Target, a DUF3870 domain-containing protein from Synergistota (possibly a single domain of it): MSNYVKYPENSILIVGNSQTTSFNPINQQFGAFFISFILLKDSEEIIDCGVSMTLKVTERFVQEVFLGRRLVQDEEVIVSNVLTRYFGSSQKAIIAAYRDAIKKYKEVTALKKV

Starting nanobody, numbered sequentially along the chain: EVQLVESGGGLVQTGDSLRLSCAASGSIEGAIYQAWFRQAPGKQRELVARVYRGGFPLYADFAKVRFTISRDTAKQTVYLQMSSLRPEDTAVYYCAVRIGDQQYWGQGTQVTVSS

The predicted pose of the binder on its target:
């Protein structure tokens, strides 16, 4: 099947990165984890997303947690779903990448007020 | 140009099931989602369910338990399986498809649930 998707002009891409805060130099930056979100700018709706370094089934599950949710407003539900339903080594990385995306989105929207 | 045609509406009794279909003419390749909305008399149109590309569904709270959205990508058709229907589900049901900046709408199909 074609991977083609036509996104609305009012959509934006936000990439949330999970960077280890580990002070162990050997583990630093290996296999950086990130989640790409395509958002409708005004409603915060997540209309598409992609997850790095996951098996297909795992990526689909994580996408289902996010798709259709509002990036900022639905944080509690999203984090709860990850904590209670995702039992893998990337659990904390998913939450960290997601929260990084929230931070970046808030920065982008604060700049528009200027 | 995309045209959407809904079918499967009708008069049913409380507790019945009904399956709505929406077939697209013209290509909907690249669609962000296909969706069902409904509008009861005197009320605002409201989302019932969406299915995003890749098959990921989203439901309004009232629909989560009783309704299932699905699709046949080869036929460019989206379905709404409604079960345990109630009089408050009485509405015109509209199909929608979002491609880029455009949201295409069908003409609607009436669903009437009698007690």
């Amino acid at each position: 099947m074609s991977n083609y998707v036509k996104y609305p002009e009012n959509s934006i891409l936000i990439v949330g990165n999970s960077q280890t805060t580990s002070f162990n130099p050997i583990n630093q930056q290996f296999g950086a984890f990130f989640i790409s979100f395509i958002l409708l700018k005004d409603s915060e709706e997540i209309i598409d997303c992609g997850v790095s370094m996951t098996l297909k089934v795992t990526e689909r599950f994580v996408q289902e947690v996010f798709l259709g949710r509002r990036l900022v407003q639905d944080e509690e539900v999203i984090v709860s779903n990850v904590l209670t339903r995702y039992f893998g080594s990337s659990q904390k990385a998913i939450i960290a990448a997601y929260r990084d995306a929230i931070k970046k989105y808030k920065e982008v929207t604060a700049l528009k007020k200027v | 140009e995309v045209q959407l045609v809904e079918s499967g509406g009708g008069l049913v009794q409380t507790g019945d099931s009904l399956r709505l279909s929406c077939a697209a003419s013209g290509s909907i390749e690249g669609a962000i989602y296909q969706a069902w909305f409904r509008q009861a008399p005197g009320k605002q149109r409201e989302l019932v369910a969406r299915v995003y590309r890749g098959g990921f569904p989203l439901y309004a709270d009232f629909a989560k338990v009783r309704f299932t959205i699905s699709r046949d990508t080869a036929k460019q058709t989206v379905y709404l399986q409604m079960s345990s229907l109630r009089p408050e589900d009485t509405a015109v049901y509209y199909c929608a498809v979002r491609i880029g900046d455009q949201q295409y709408w069908g003409q609607g199909t009436q669903v009437t649930v009698s007690s």

All structures and binding outcomes here are computer predictions, not measurements.

## Variant 1

The R53N/L58H variant showed better predicted binding than the starting design and became the parent. In CDR2, N53 gave up the arginine's salt bridge to target D48 but still rested against target V5. H58 settled against target G68, which leucine had only grazed. The salt bridge was evidently dispensable in this combination, although neither edit could be credited alone.

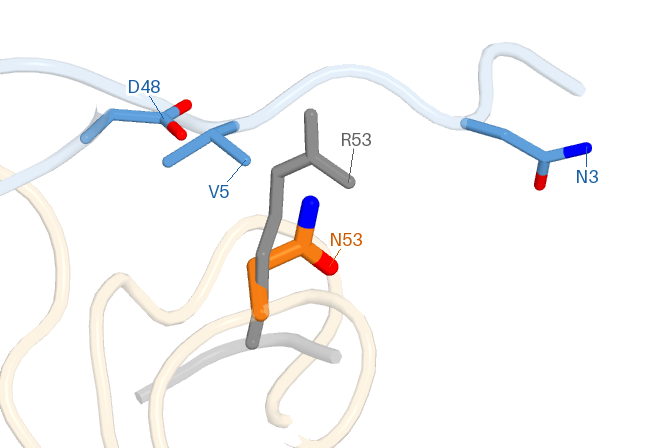
R53N near target N3, V5 and D48, with the old side chain gray, the new one orange and target residues blue. These views use one predicted model apiece and draw its polar contacts as dashes; the discussion ignores those that don't recur across predictions.

## Variant 2

Computationally, the binder carrying I32F/D101G compared very unfavorably with the parent and was dropped. I32 in CDR1 had nestled among target V5, P8 and I47, while D101 in CDR3 had touched target P8 and hydrogen-bonded to the backbone of target E9. The variant could not be placed reliably. An aromatic ring may have crowded the hydrophobic patch, and glycine had no side chain to replace the aspartate's contacts.

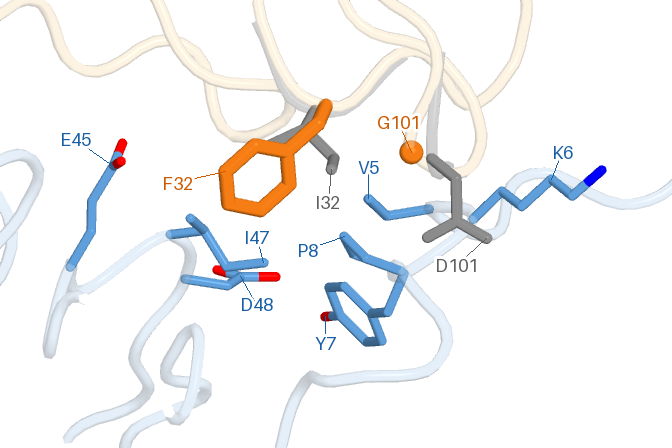
I32F/D101G laid onto the parent's pose, near target V5, P8 and I47.

## Variant 3

With R98K/I99L in place, the target was predicted to be held about as tightly as before, so the parent stayed. In CDR3, R98 had brushed target P8 and L40, and I99 had leaned on target K6. Neither replacement kept a consistent contact. Losing these at no apparent cost suggested that they contributed little.

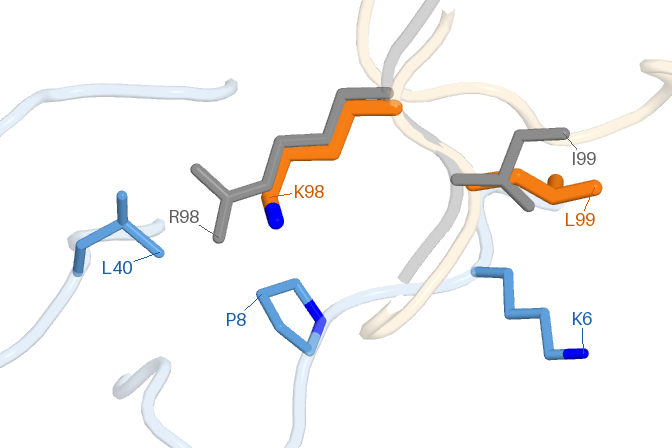
R98K/I99L near target K6, P8 and L40.

## Variant 4

Per the model, I32F/Y52W probably lowered affinity, and it was not kept. Y52 in CDR2 had hydrogen-bonded to target E45 and laid its ring against target I47, L67 and G68. Tryptophan lacks that hydroxyl, and both edits added bulk beside target I47. Crowding was plausible, but the variant's pose was too uncertain to show it.

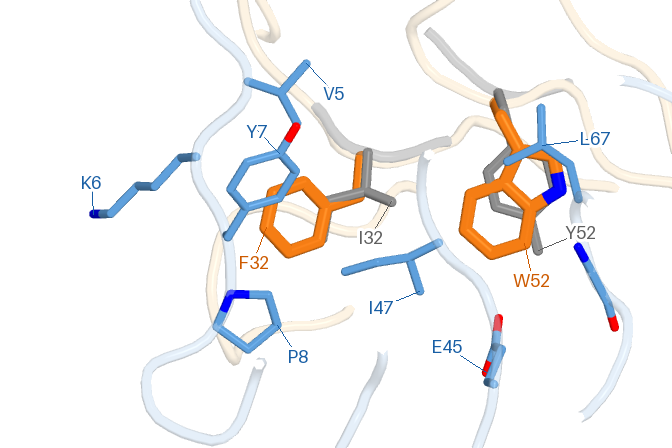
I32F/Y52W laid onto the parent's pose, near target V5, P8, E45, I47 and L67.

## Variant 5

After Y33L/R50Q/G100Q, the binder was predicted to bind much more loosely, and the edits were discarded. In the parent, Y33 in CDR1 had skimmed target E45, R50 in CDR2 had formed a salt bridge with it, and G100 in CDR3 had made a backbone-to-backbone hydrogen bond with target K6. No dependable pose emerged. Neutral Q50 could not supply the charge pair, and a side chain at binder position 100 may have hindered the backbone's close approach.

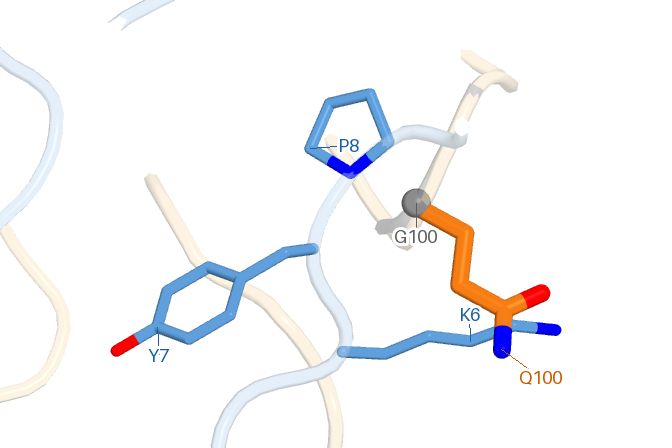
G100Q laid onto the parent's pose, near target K6, Y7 and P8.

## Variant 6

For G30E/F56L, modelled binding improved over the parent, and both edits were carried forward. E30 in CDR1 kept glycine's backbone hydrogen bond to target K6 and added side-chain contact with that lysine. In CDR2, F56 had touched target R60, Q63 and L67, whereas L56 sat against target Q63, E64 and L67. The added CDR1 contact or a better fit of leucine along the target helix could have explained the gain.

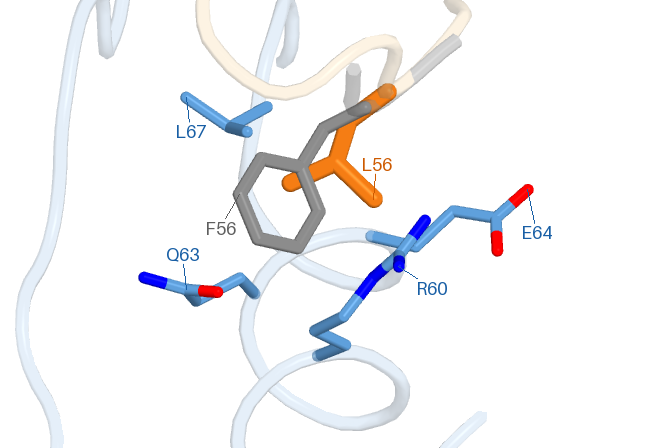
F56L near target R60, Q63, E64 and L67.

## Variant 7

The L56I/R98G/I99Q variant showed far poorer predicted binding and was set aside. It had no trustworthy pose. L56 had lain against target Q63, E64 and L67, where isoleucine's branching near the backbone might have fitted less well. Binder positions 98 and 99 had tolerated conservative edits, but flexible glycine and polar glutamine may have unsettled CDR3 beside target K6 and P8.

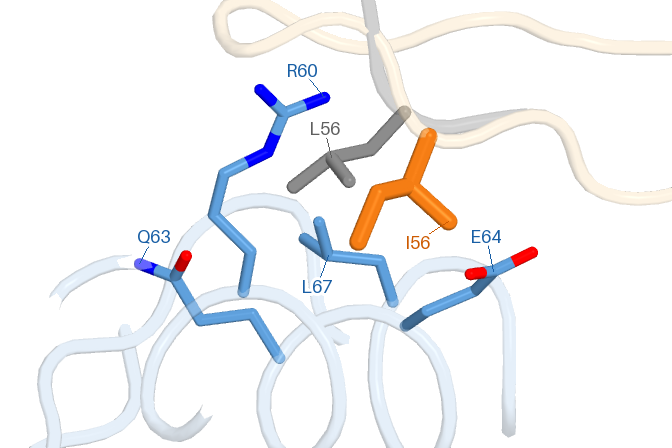
L56I laid onto the parent's pose, near target R60, Q63, E64 and L67.

## Variant 8

In the computation, the binder carrying Y33A bound less well than the parent, which was retained. Y33 had made only glancing contact with target E45, and alanine made no lasting contact. Elsewhere, binder E30 lost its side-chain contact with target K6, and binder H58 lost a hydrogen bond to the backbone of target L67. These indirect losses suggested that the tyrosine helped position CDR1 and CDR2.

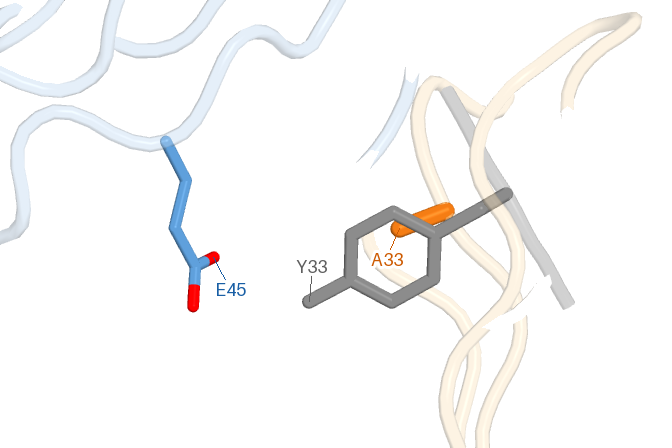
Y33A near target E45.

## Variant 9

Had E29Y been adopted, the target would have been held far more weakly, according to the prediction. The parent therefore stayed. E29 in CDR1 had only just reached target Y4, yet with tyrosine there the complex could not be modelled with confidence. That faint contact did not explain so large a loss.

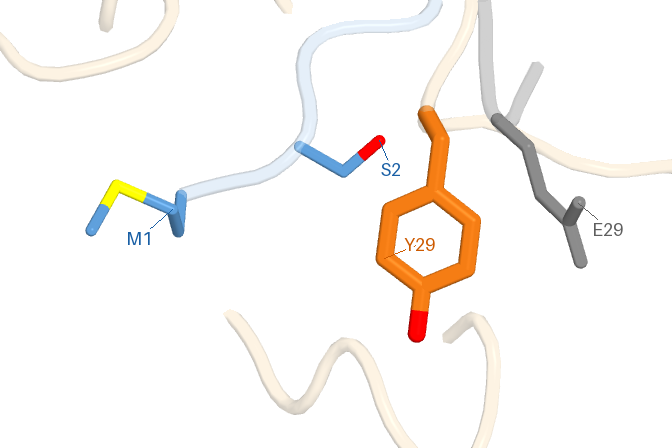
E29Y near target M1 and S2.

## Variant 10

By the model's estimate, I32V probably raised affinity, and this variant became the parent. I32 had contacted target V5, K6, P8 and I47. V32 kept target V5 and I47 and met target Y7 in place of K6 and P8. This single edit isolated the gain to the removal of a methyl group. Together with the poor showing of both phenylalanine variants, it suggested a tight hydrophobic site best suited to a small side chain.

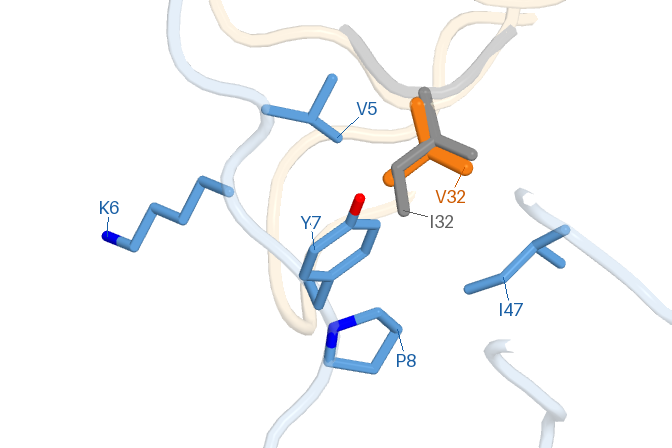
I32V near target V5, K6, Y7, P8 and I47.

## Variant 11

Following G55A/P57R/D101Y, the binder was expected to bind far more loosely, and the variant was rejected. In CDR2, G55 had lightly touched target R60, and P57 had rested on target E64. D101 had hydrogen-bonded to the backbone of target E9, despite the nearby like charge. The variant's placement was unreliable. Replacing glycine and proline could have reshaped CDR2, and tyrosine may have been unable to reproduce the aspartate's bond.

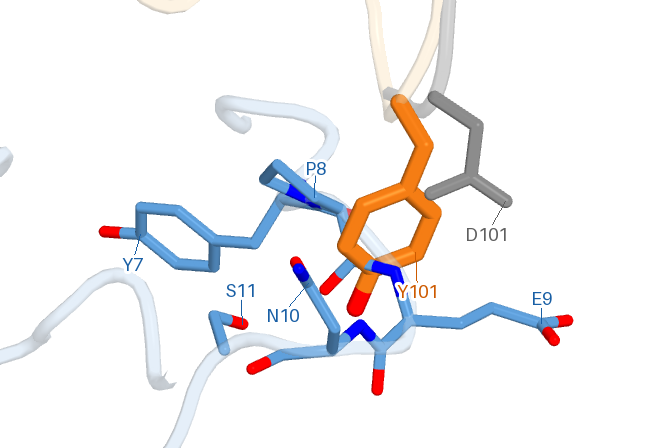
D101Y laid onto the parent's pose, near target P8, E9 and N10.

## Variant 12

With E30L/R50K/R98L, computed binding improved on the parent, and all three edits were kept. L30 preserved the backbone hydrogen bond to target K6, while its side chain lay against target Y4 instead of the lysine. K50 maintained the salt bridge to target E45, and L98 merely brushed target P8. Leucine against an aromatic ring was a plausible source of the gain, but no variant separated the edits.

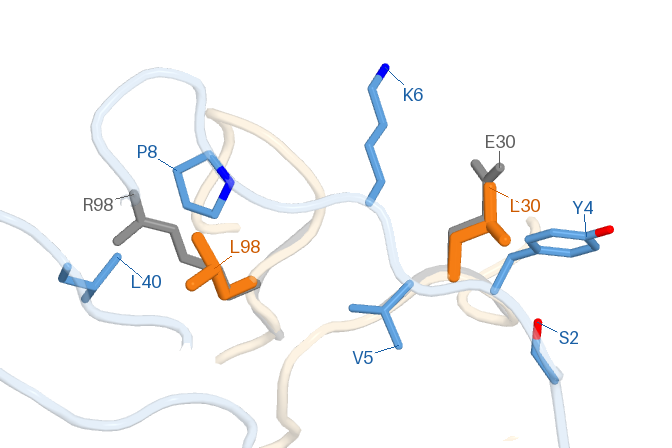
E30L/R98L near target Y4, K6, P8 and L40.

## Variant 13

The Q103E variant showed essentially unchanged predicted binding and was not carried forward. Neither glutamine nor glutamate at this CDR3 position made persistent contact with the target, so the added charge probably had little to attract or repel.

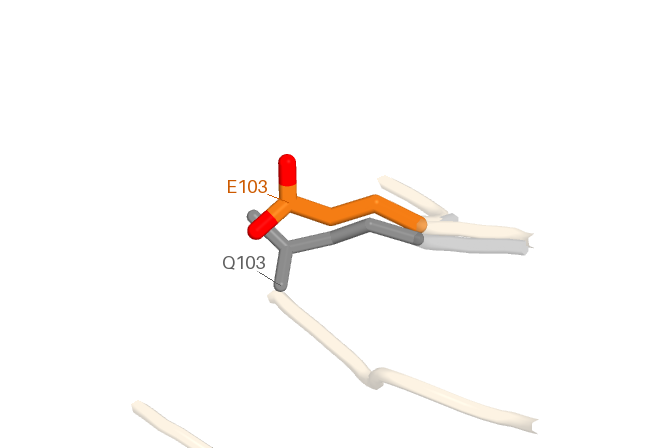
Q103E, with no target residue close enough to be drawn.

## Variant 14

Computationally, the binder carrying L56Y/D101R fared far worse than the parent and was dropped. L56 had fitted against target R60, Q63 and L67, where tyrosine may have been too large. Arginine at binder position 101 might have been expected to attract target E9, but no credible pose resulted. As with glycine and tyrosine there, losing the aspartate's hydrogen bond to the target E9 backbone was a possible cause.

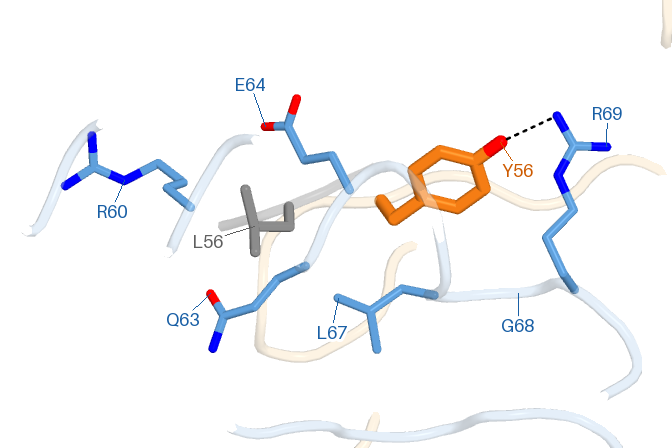
L56Y near target R60, Q63, E64 and L67.

## Variant 15

With N53Q/L56F in place, the target was predicted to be held more weakly, and the parent stood. Q53 touched target V5 just as asparagine had. F56 kept leucine's contacts with target R60, Q63 and L67 and also reached target E64, so lost contacts did not explain the decline. The result agreed with variant 6 in favoring leucine over phenylalanine, though both comparisons included a second edit.

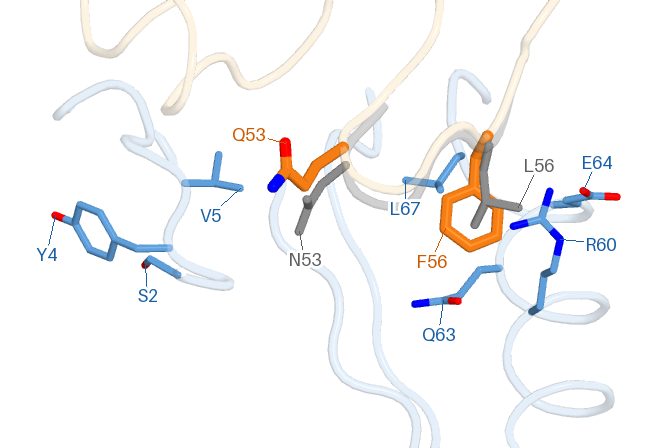
N53Q/L56F near target V5, R60, Q63, E64 and L67.

## Variant 16

Per the model, K50A/H58D/I99S probably cut affinity sharply, and it was discarded. K50 had paired with target E45, and I99 had touched target K6. H58 had hydrogen-bonded to the backbone of target L67 while lying against target G68 and R69. The variant found no convincing pose. Alanine removed the positive charge, aspartate was probably a poor substitute for the histidine ring, and serine offered little nonpolar surface.

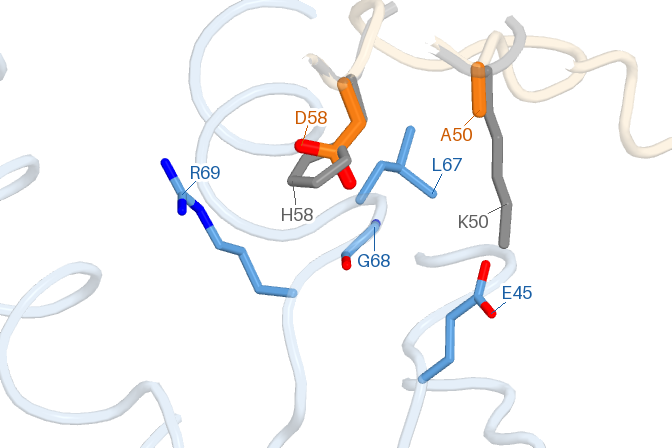
K50A/H58D laid onto the parent's pose, near target E45, L67, G68 and R69.

## Variant 17

After Y52W/G54F, the modelled binder bound much more loosely, and neither edit was kept. W52 still touched target I47 and L67 but lost tyrosine's hydrogen bond to target E45 and its contact with target G68. Also in CDR2, F54 reached target L67, where glycine had made no stable contact, while binder H58 lost touch with target R69. The new hydrophobic contact apparently could not offset the disruption around it.

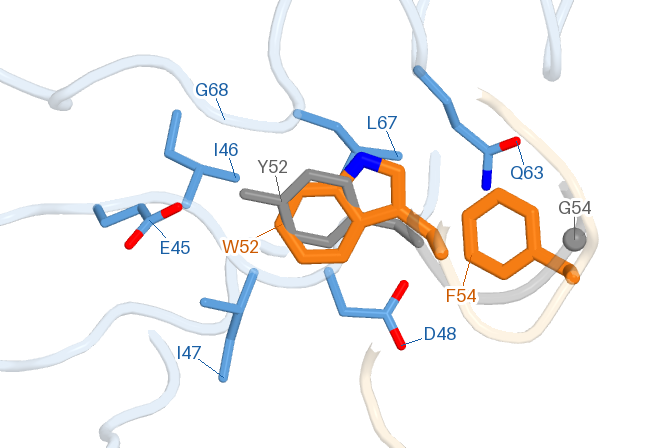
Y52W/G54F near target E45, I47, L67 and G68.

## Variant 18

For V32W/K50V/I99Y, predicted binding deteriorated steeply, leaving the parent in place. The variant's pose was too doubtful to interpret. Tryptophan probably overfilled the space that V32 had occupied among target V5, Y7 and I47. V50 could not form the salt bridge to target E45, and Y99 brought a bulky ring to the position beside target K6. Any of these could have contributed.

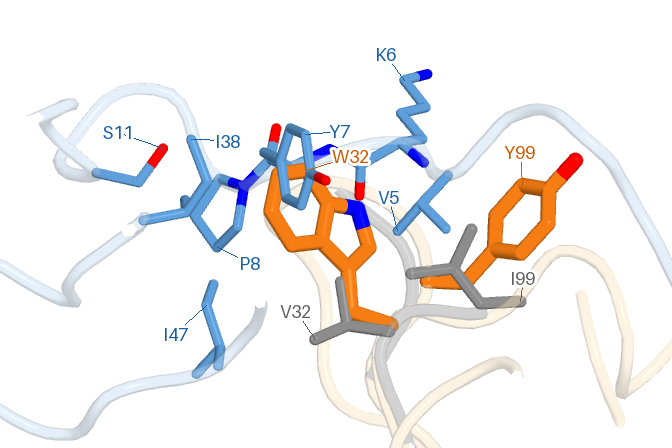
V32W/I99Y laid onto the parent's pose, near target V5, K6, Y7 and I47.

## Variant 19

The Y52M/L56N variant showed much poorer computed binding and was not adopted. No well-defined pose was obtained. Methionine lacked both the hydroxyl that Y52 had offered to target E45 and the ring that had covered target I47, L67 and G68. Polar asparagine was probably a poor match for the surface that L56 had covered on target R60, Q63 and L67.

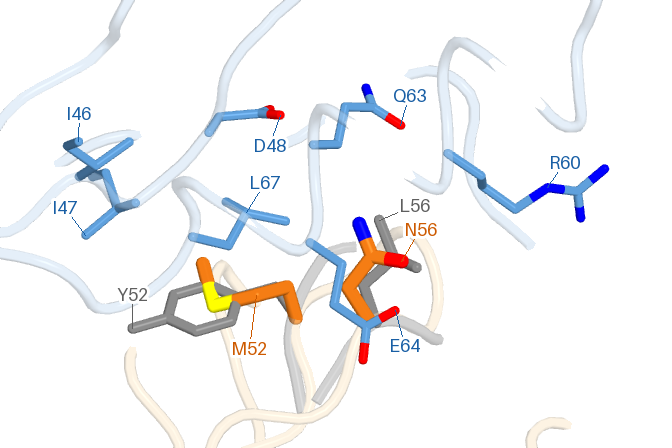
Y52M/L56N laid onto the parent's pose, near target I47, R60, Q63 and L67.

## The resulting design

The best design was variant 12, which carried G30L/I32V/R50K/R53N/F56L/L58H/R98L relative to the start. It had a confidently modelled interface and far better predicted binding than the starting nanobody.

Final sequence: EVQLVESGGGLVQTGDSLRLSCAASGSIELAVYQAWFRQAPGKQRELVAKVYNGGLPHYADFAKVRFTISRDTAKQTVYLQMSSLRPEDTAVYYCAVLIGDQQYWGQGTQVTVSS

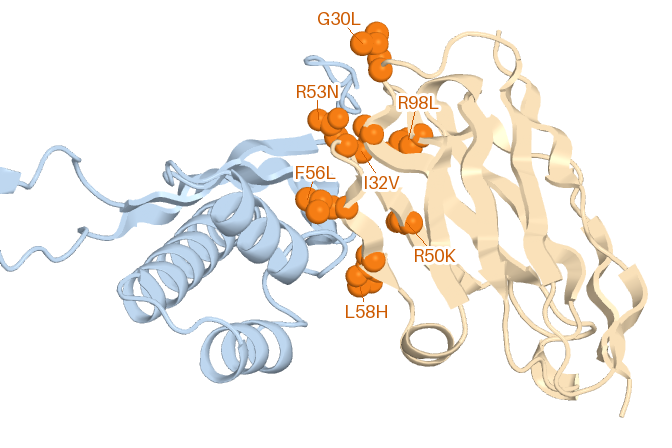
The whole final complex, with the target pale blue, the binder pale orange and side chains that differ from the start as orange spheres.

## What the predictions favored

Along the target's N-terminal loop, the predictions favored backbone hydrogen bonds supported by modest nonpolar side chains. Binder L30 and G100 both bonded to the backbone of target K6, with L30 also meeting target Y4. Small, hydrophobic V32 suited target V5, Y7 and I47, and gave the only gain isolated to one edit. Binder D101 bonded to the backbone of target E9, and every variant replacing it fared far worse, always alongside other edits.

Around target E45, the predictions favored lysine or arginine at binder position 50 and tyrosine at 52, whose hydroxyl bonded to the glutamate while its ring covered target I47, L67 and G68. Leucine at binder position 56 and histidine at 58 extended the interface across target R60, Q63 and L67 to R69. Binder position 53 managed with asparagine against target V5, position 98 accepted lysine or leucine, position 99 took isoleucine or leucine, and position 103 tolerated an added negative charge.

The predictions argued against aromatics at binder position 32, neutral residues at 50, replacing Y52, and aromatic or polar residues at 56, although this evidence came from combined edits. Binder E29 and Y33 were best left alone, since single edits at each weakened predicted binding despite their slight contact with the target.